# Nanobody variants against an LprI-like protein

The starting design is a 122-residue nanobody set against a mostly helical surface of its target, a lysozyme inhibitor LprI-like N-terminal domain-containing protein from Alphaproteobacteria. However plausible, all structures and binding effects here are computed predictions, not measurements.

Target sequence: MKRLALIALLPVAAFADPSTECSIGLGSQVEIADCVAETEEKANAAMEIMLGFARSSAQELDEITGREVALPALEASQTAWQTYRDAQCDSVGAGFGGGSGTGIAIRSCRVELTRARTKEIEDQIN

Starting design: EVQLVESGGGLVQPGGSLRLSCAASGFTISDDLMSWVRQAPGKGLEWIGRINKKGNPQYNPSLESLVTISRDNSKNTLYLQMNSLRAEDTATYYCARFGDDEYSTGAFFLYWGQGTTVTVSS

Here is the predicted structure of the unmutated complex.
Amino acid sequence: MKRLALIALLPVAAFADPSTECSIGLGSQVEIADCVAETEEKANAAMEIMLGFARSSAQELDEITGREVALPALEASQTAWQTYRDAQCDSVGAGFGGGSGTGIAIRSCRVELTRARTKEIEDQIN
Amino acid sequence: EVQLVESGGGLVQPGGSLRLSCAASGFTISDDLMSWVRQAPGKGLEWIGRINKKGNPQYNPSLESLVTISRDNSKNTLYLQMNSLRAEDTATYYCARFGDDEYSTGAFFLYWGQGTTVTVSS
Repeated sequence: MKRLALIALLPVAAFADPSTECSIGLGSQVEIADCVAETEEKANAAMEIMLGFARSSAQELDEITGREVALPALEASQTAWQTYRDAQCDSVGAGFGGGSGTGIAIRSCRVELTRARTKEIEDQIN
Repeated sequence: EVQLVESGGGLVQPGGSLRLSCAASGFTISDDLMSWVRQAPGKGLEWIGRINKKGNPQYNPSLESLVTISRDNSKNTLYLQMNSLRAEDTATYYCARFGDDEYSTGAFFLYWGQGTTVTVSS
């Protein structure tokens, strides 16, 4: 006996998929690709701005403690994260086998990871 | 519908002062991290500073002596006061909001307006 409607309650609204964001009100893949590219520019800008605040906070801590520890650790973590993002999104793109939508998929992956990284950085600034 | 509208730009002489405004609608500015950024012609984005939810500012150290960020919660408006302006301060100035993702994914979105242009010239 199976009266479960649990699948209907899946939190599909929790997806922050940039290609879905750009599909609302747009009809062509050219329009969606342009929108995703703009979304990536905005996501990168947000991360760079937040990184600027984090760098300033890390520099201040190192001045207070007299140790060069916080700023180098932040820079190393950001470098490692960027290496991960690029490799992960290349892997996502490879899953398309060179088909249509590969470019949108790679950029959408970059947007998702960059937005998440921006939140991570913000959470670390106390 | 979230909107940020910057105003108060224009032509100003070197050494002058200017106050920019950012009128916010569709959200309460004290609920989010708010910032000012600028972009000079042909240059990348440069952050100016931020004001956190508690109202405490943090500035780009290279600009800290020249700028003050404040807000008026009753008018839902963010301000940037700039003093001792120089030609290199010529840029488009943007008000920016960092907000949580509407879809609860933990993502962090940047919202900004069209900007207001400041020209510092004799």

Numbering is sequential along each chain, not by an antibody scheme. Binder Ser35, Trp47, Arg50 and Gln58 surround target Phe53, while binder Val37, Phe98 and Leu110 cover target Ala45, Ala46, Ile49 and Met50. The binder's CDR3 loop also reaches the target helix carrying Arg115 and Glu122.

Each step makes substitutions in the parent sequence, the best binder so far.

## 1. Positions 105 and 109

Two CDR3 substitutions come together: threonine 105 to valine and phenylalanine 109 to methionine. The old residues rest on target Ala16 and Arg115, respectively. Predicted binding is weaker than that of the parent sequence.

Val105 meets target Val12 and Met109 stays on target Arg115, but binder Ala107 and Phe108 lose their contacts with that arginine, including a backbone hydrogen bond. Those losses may matter, though neither substitution can be singled out.

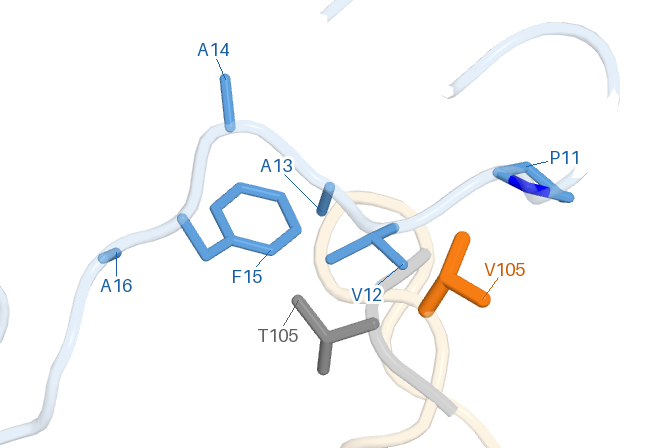
Threonine 105 to valine, with the old side chain gray, the new one orange and target Pro11 through Ala16 blue. In every panel, a dashed line is a polar contact in that particular model; the text follows the consensus of the predictions, so the two can differ.

## 2. Position 100

Aspartate 100 to threonine replaces a CDR3 residue salt-bridged to target Lys119. The binding outlook is likely negative.

Thr100 only grazes the lysine, the pose shifts, and binder Thr105 leaves target Ala16. The charge pair probably helps position the loop.

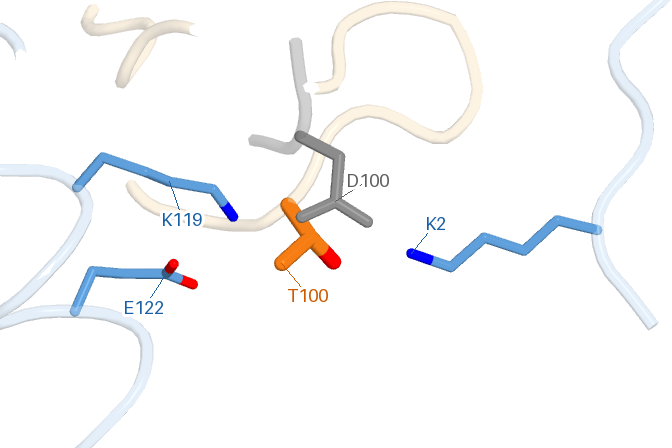
Aspartate 100 to threonine near target Lys119 and Glu122, with the old binder laid onto the new pose.

## 3. Position 110

Leu110, in CDR3, lies against target Ala45 and Ala46. With leucine 110 to aspartate, engagement will likely be severely impaired.

No reliable pose emerges. Presumably the alanines offer nothing to compensate for burying a carboxylate.

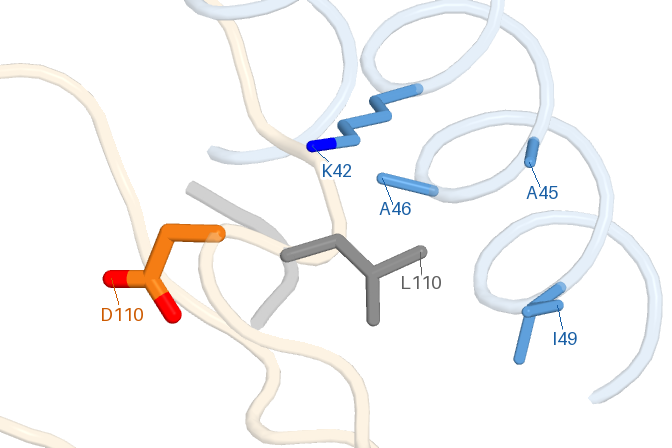
Leucine 110 to aspartate, laid onto the earlier pose near target Ala45, Ala46 and Ile49.

## 4. Position 58

The substitution is glutamine 58 to phenylalanine, in CDR2. Gln58 leans on target Phe53 and hydrogen-bonds to its backbone and to target Ser57. The modelled hold is far looser.

The binder cannot be placed confidently, perhaps because a phenyl ring makes neither hydrogen bond.

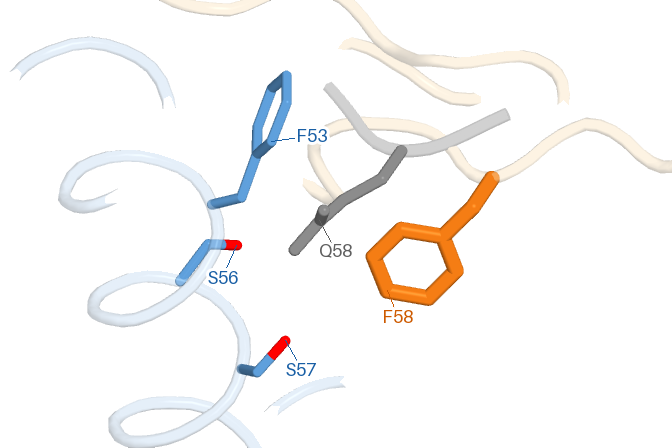
Glutamine 58 to phenylalanine beside target Phe53, Ser56 and Ser57.

## 5. Position 58

Glutamine 58 to serine puts a small polar residue opposite the same partners, target Phe53 and Ser57. This variant is predicted to bind far more weakly than the parent sequence.

Its pose is uncertain. Serine can hydrogen-bond but is probably too short, suggesting that both reach and polarity matter.

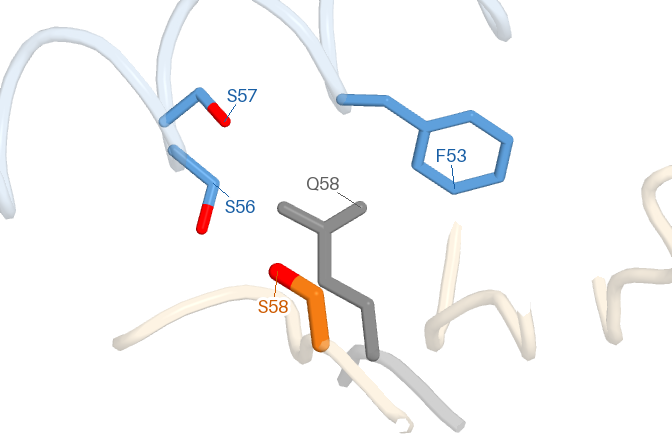
Glutamine 58 to serine beside target Phe53, Ser56 and Ser57.

## 6. Positions 50 and 110

Arginine 50 to valine, in CDR2, accompanies leucine 110 to tryptophan. Arg50 touches target Phe53, and Leu110 covers target Ala45 and Ala46. The predicted outlook is strongly negative.

No dependable pose is found. Valine may leave a gap and tryptophan may crowd the helix, but their effects cannot be separated.

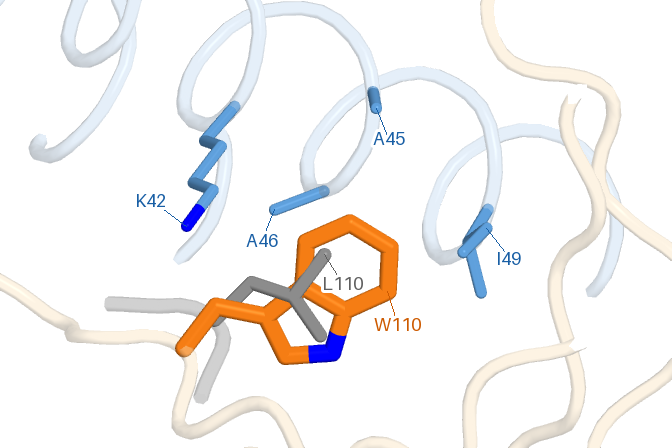
Leucine 110 to tryptophan near target Ala45, Ala46 and Ile49.

## 7. Position 109

Binder Phe109 rests on target Arg115. With phenylalanine 109 to arginine, engagement is expected to be enhanced, and this variant becomes the parent sequence.

Arg109 forms a salt bridge with target Glu21, despite the nearby like charge of target Arg115. The pose shifts: binder Leu33 and Phe98 now press against target Phe53, while binder Ser35 and Gln58 lose that packing. The gain may reflect this resettling more than any single contact.

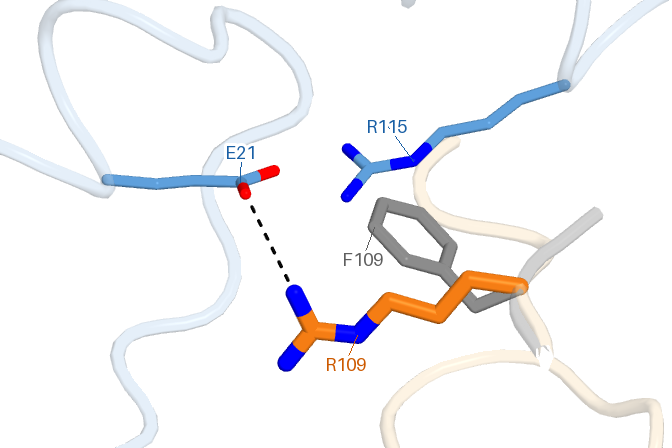
Phenylalanine 109 to arginine near target Glu21 and Arg115, with the old binder laid onto the new pose.

## 8. Positions 105 and 108

The substitutions are threonine 105 to glycine and phenylalanine 108 to tyrosine. Thr105 now lacks a steady partner, while Phe108 contacts target Met50, Thr118, Lys119 and Glu122. The computed hold is tighter, and both are carried forward.

Tyr108 stays against target Thr118 and Lys119 and hydrogen-bonds to target Glu122, which binder Leu33 now also reaches. Gly105 skims target Ala13 through Phe15. The added hydroxyl plausibly helps, but glycine's flexibility could too.

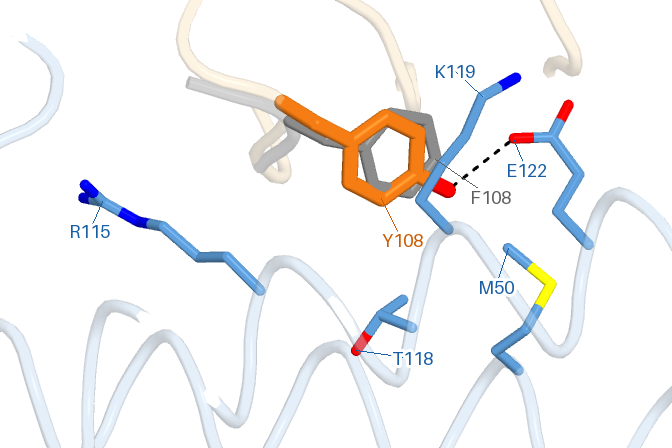
Phenylalanine 108 to tyrosine among target Met50, Thr118, Lys119 and Glu122.

## 9. Position 98

Phenylalanine 98 to aspartate replaces the CDR3 ring lying on target Ala46, Ile49, Met50, Phe53 and Thr118. Predicted binding is far weaker than that of the parent sequence.

The complex has no trustworthy pose. A short, charged side chain probably cannot fill this largely nonpolar patch.

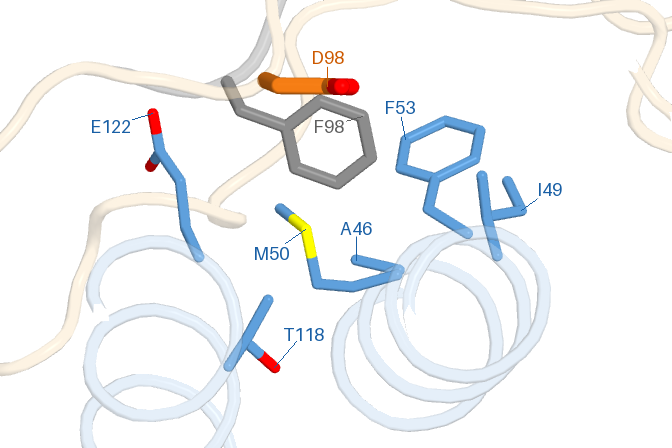
Phenylalanine 98 to aspartate, laid onto the earlier pose near target Ile49, Met50 and Phe53.

## 10. Position 108

Tyrosine 108 to arginine replaces the residue that lies along target Thr118 and Lys119 and hydrogen-bonds to target Glu122. The expected outlook is sharply negative.

In a shifted pose, Arg108 instead hydrogen-bonds to the backbone of target Ile125, and binder Leu33 loses target Met50 and Glu122. The ring seems to seat the loop in a way a flexible cation cannot.

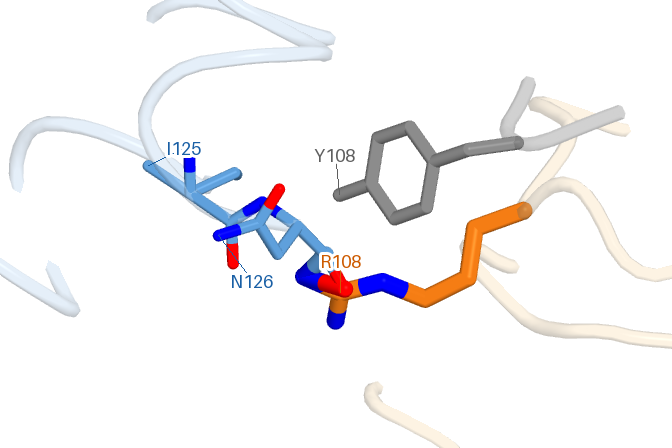
Tyrosine 108 to arginine near target Ile125 and Asn126, with the old binder laid onto the new pose.

## 11. Position 109

Binder Arg109 pairs with target Glu21 and lies against target Arg115. With arginine 109 to glutamine, engagement will likely be preserved; the parent sequence keeps arginine.

Gln109 loses the salt bridge but still touches target Arg115, now joined by binder Ala107. Removing an attraction and a repulsion together may roughly cancel out.

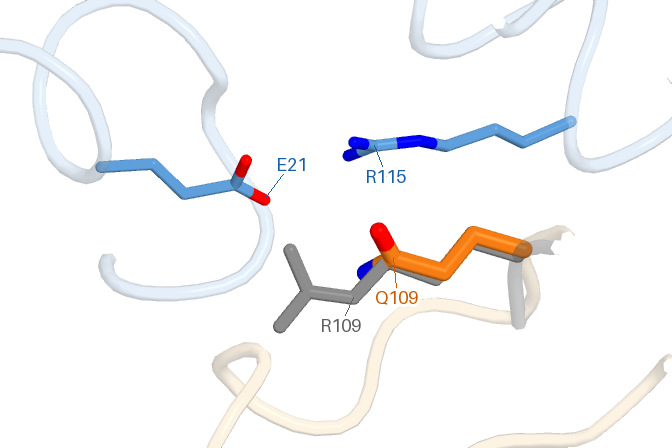
Arginine 109 to glutamine beside target Glu21 and Arg115.

## 12. Position 98

The substitution is phenylalanine 98 to glutamine, over target Ala46, Ile49, Met50, Phe53 and Thr118. The predicted hold is much looser.

No convincing pose results. Since a neutral amide suffers as aspartate does, lost hydrophobic bulk is a likelier cause than charge alone.

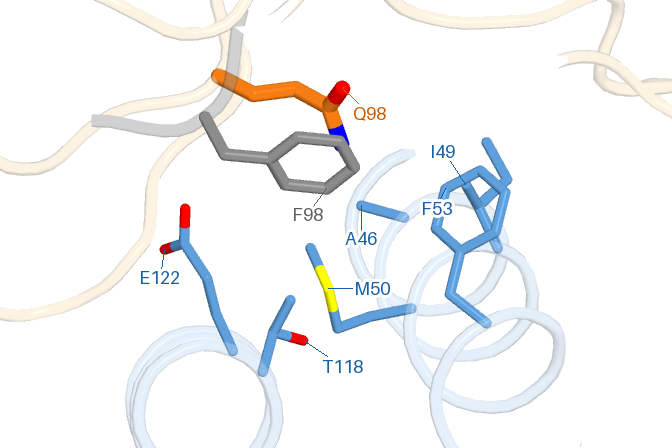
Phenylalanine 98 to glutamine among target Ala46, Ile49, Met50 and Phe53.

## 13. Positions 50 and 107

Arginine 50 to phenylalanine comes with alanine 107 to lysine. Arg50 contacts target Phe53 and Ile125, while Ala107 brushes target Ala16, Glu21 and Arg115. Modelled binding is much weaker than that of the parent sequence.

Phe50 keeps both partners and Lys107 meets target Asp17, but the pose shifts. Binder Gln58 trades its hydrogen bond with the target Phe53 backbone for one with target Glu60. That exchange may be costly, and either substitution could cause it.

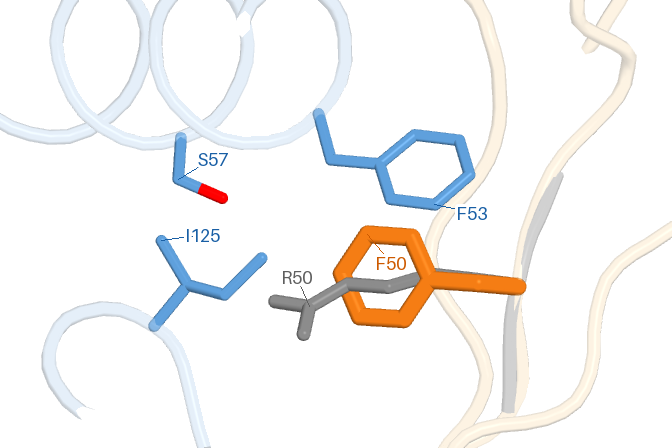
Arginine 50 to phenylalanine near target Phe53, Ser57 and Ile125, with the old binder laid onto the new pose.

## 14. Position 104

Serine 104 to leucine alters a CDR3 residue in glancing contact with target Ala14 and Phe15. The binding outlook is likely neutral, and serine stays.

Leu104 only skims target Ala13, Phe15 and Ala16, so it probably buries little extra surface.

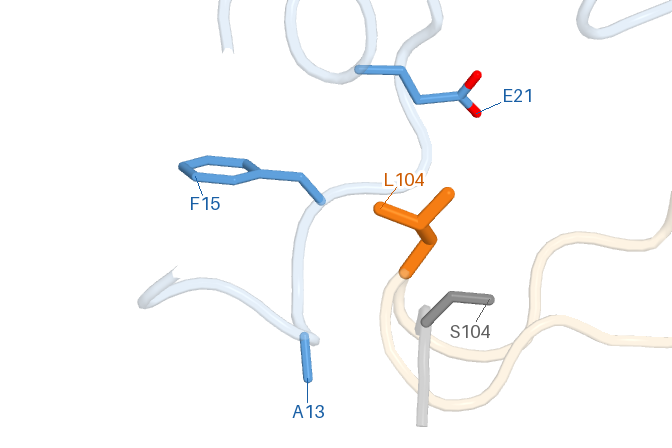
Serine 104 to leucine near target Ala13, Phe15 and Glu21.

## 15. Position 105

Binder Gly105 lightly touches target Ala13 through Phe15. With glycine 105 to leucine, engagement is expected to be impaired.

Leu105 settles against target Glu21. Packing is also gained elsewhere, so the contacts do not readily explain the decline. A nonpolar group beside a carboxylate, or reduced loop freedom, might contribute.

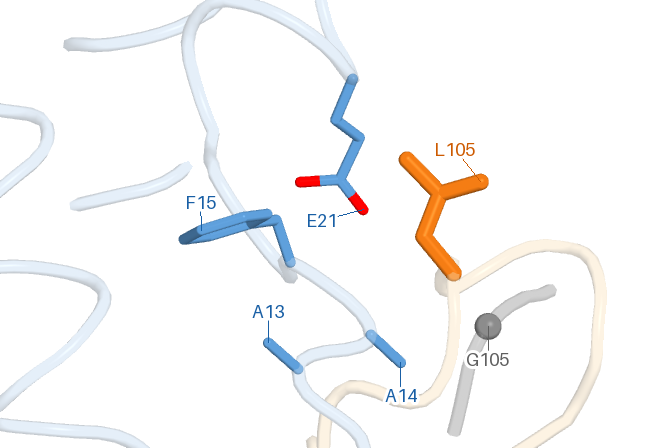
Glycine 105 to leucine near target Ala13, Ala14, Phe15 and Glu21.

## 16. Positions 52 and 108

The substitutions are asparagine 52 to threonine, in CDR2, and tyrosine 108 to asparagine. Asn52 grazes target Asn126, while Tyr108 engages target Thr118, Lys119 and Glu122. The computed hold is far looser.

The binder's placement is unresolved. Harm from losing the ring would agree with step 10, although Thr52 may share responsibility.

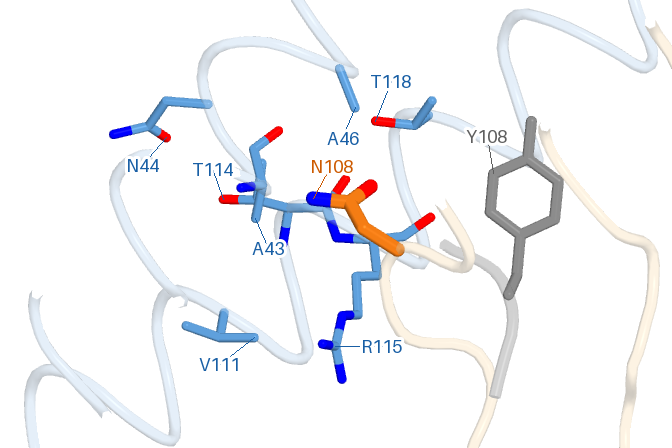
Tyrosine 108 to asparagine, laid onto the earlier pose near target Thr114, Arg115 and Thr118.

## 17. Position 59

Tyrosine 59 to phenylalanine removes a hydroxyl from a CDR2 residue that scarcely reaches target Ser56. Predicted binding is on par with that of the parent sequence, which is retained.

Phe59 is just as peripheral, suggesting that the hydroxyl adds little.

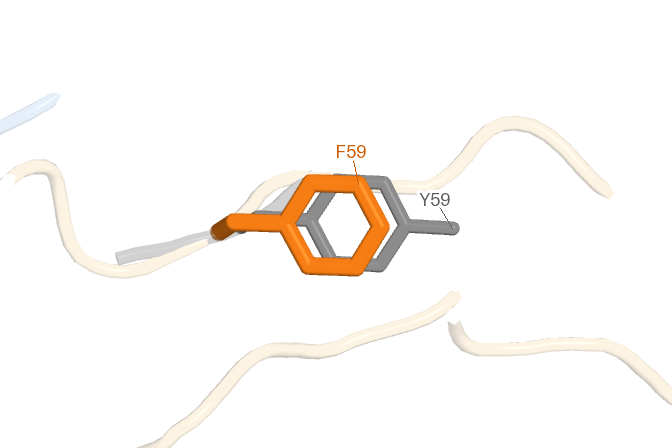
Tyrosine 59 to phenylalanine, with no target residue close enough to be drawn.

## 18. Position 110

Leucine 110 to methionine replaces a residue now resting on target Ala46. The binding outlook is likely positive, and the substitution is kept.

Met110 covers both target Ala46 and Ile49. Its longer, unbranched side chain probably follows the helix more closely while staying nonpolar.

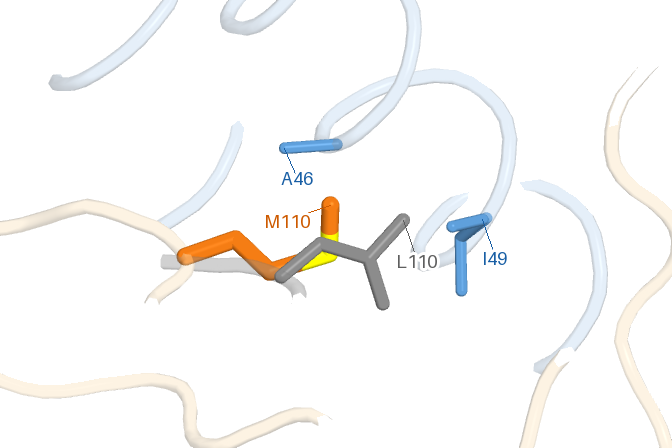
Leucine 110 to methionine beside target Ala46 and Ile49.

## The best design

The step 18 variant ranks highest, with predicted binding far better than the starting design's. It carries threonine 105 to glycine, phenylalanine 108 to tyrosine, phenylalanine 109 to arginine and leucine 110 to methionine.

Final design: EVQLVESGGGLVQPGGSLRLSCAASGFTISDDLMSWVRQAPGKGLEWIGRINKKGNPQYNPSLESLVTISRDNSKNTLYLQMNSLRAEDTATYYCARFGDDEYSGGAYRMYWGQGTTVTVSS

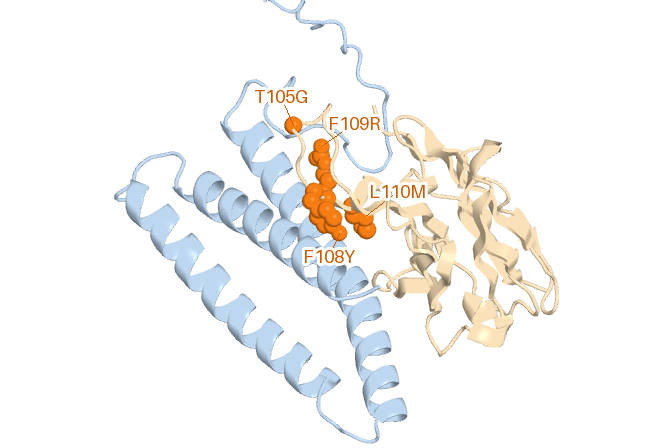
The final complex, with the target pale blue, the binder pale orange and side chains that differ from the start as orange spheres.

## What this target wants

The predictions favor nonpolar cover for target Ala46, Ile49, Met50 and Phe53. Binder Phe98 is central, supported by a flexible Met110 and by Leu33, Val37 and Trp47, though those three are never varied.

Around that core, they favor binder Gln58 for hydrogen bonds to target Ser57 and the Phe53 backbone, and binder Tyr108 for ring packing plus a hydrogen bond to target Glu122. Binder Arg50 and Asn52 hydrogen-bond to the backbone of target Asn126, but are tested only in paired substitutions. On the binder's rim, position 109 accepts arginine or glutamine, 105 prefers glycine to leucine, and 59 and 104 tolerate the substitutions tried.

The predictions argue most strongly against a polar side chain at binder position 98, an acid at 110, a short or purely nonpolar residue at 58, and giving up the aromatic ring at 108.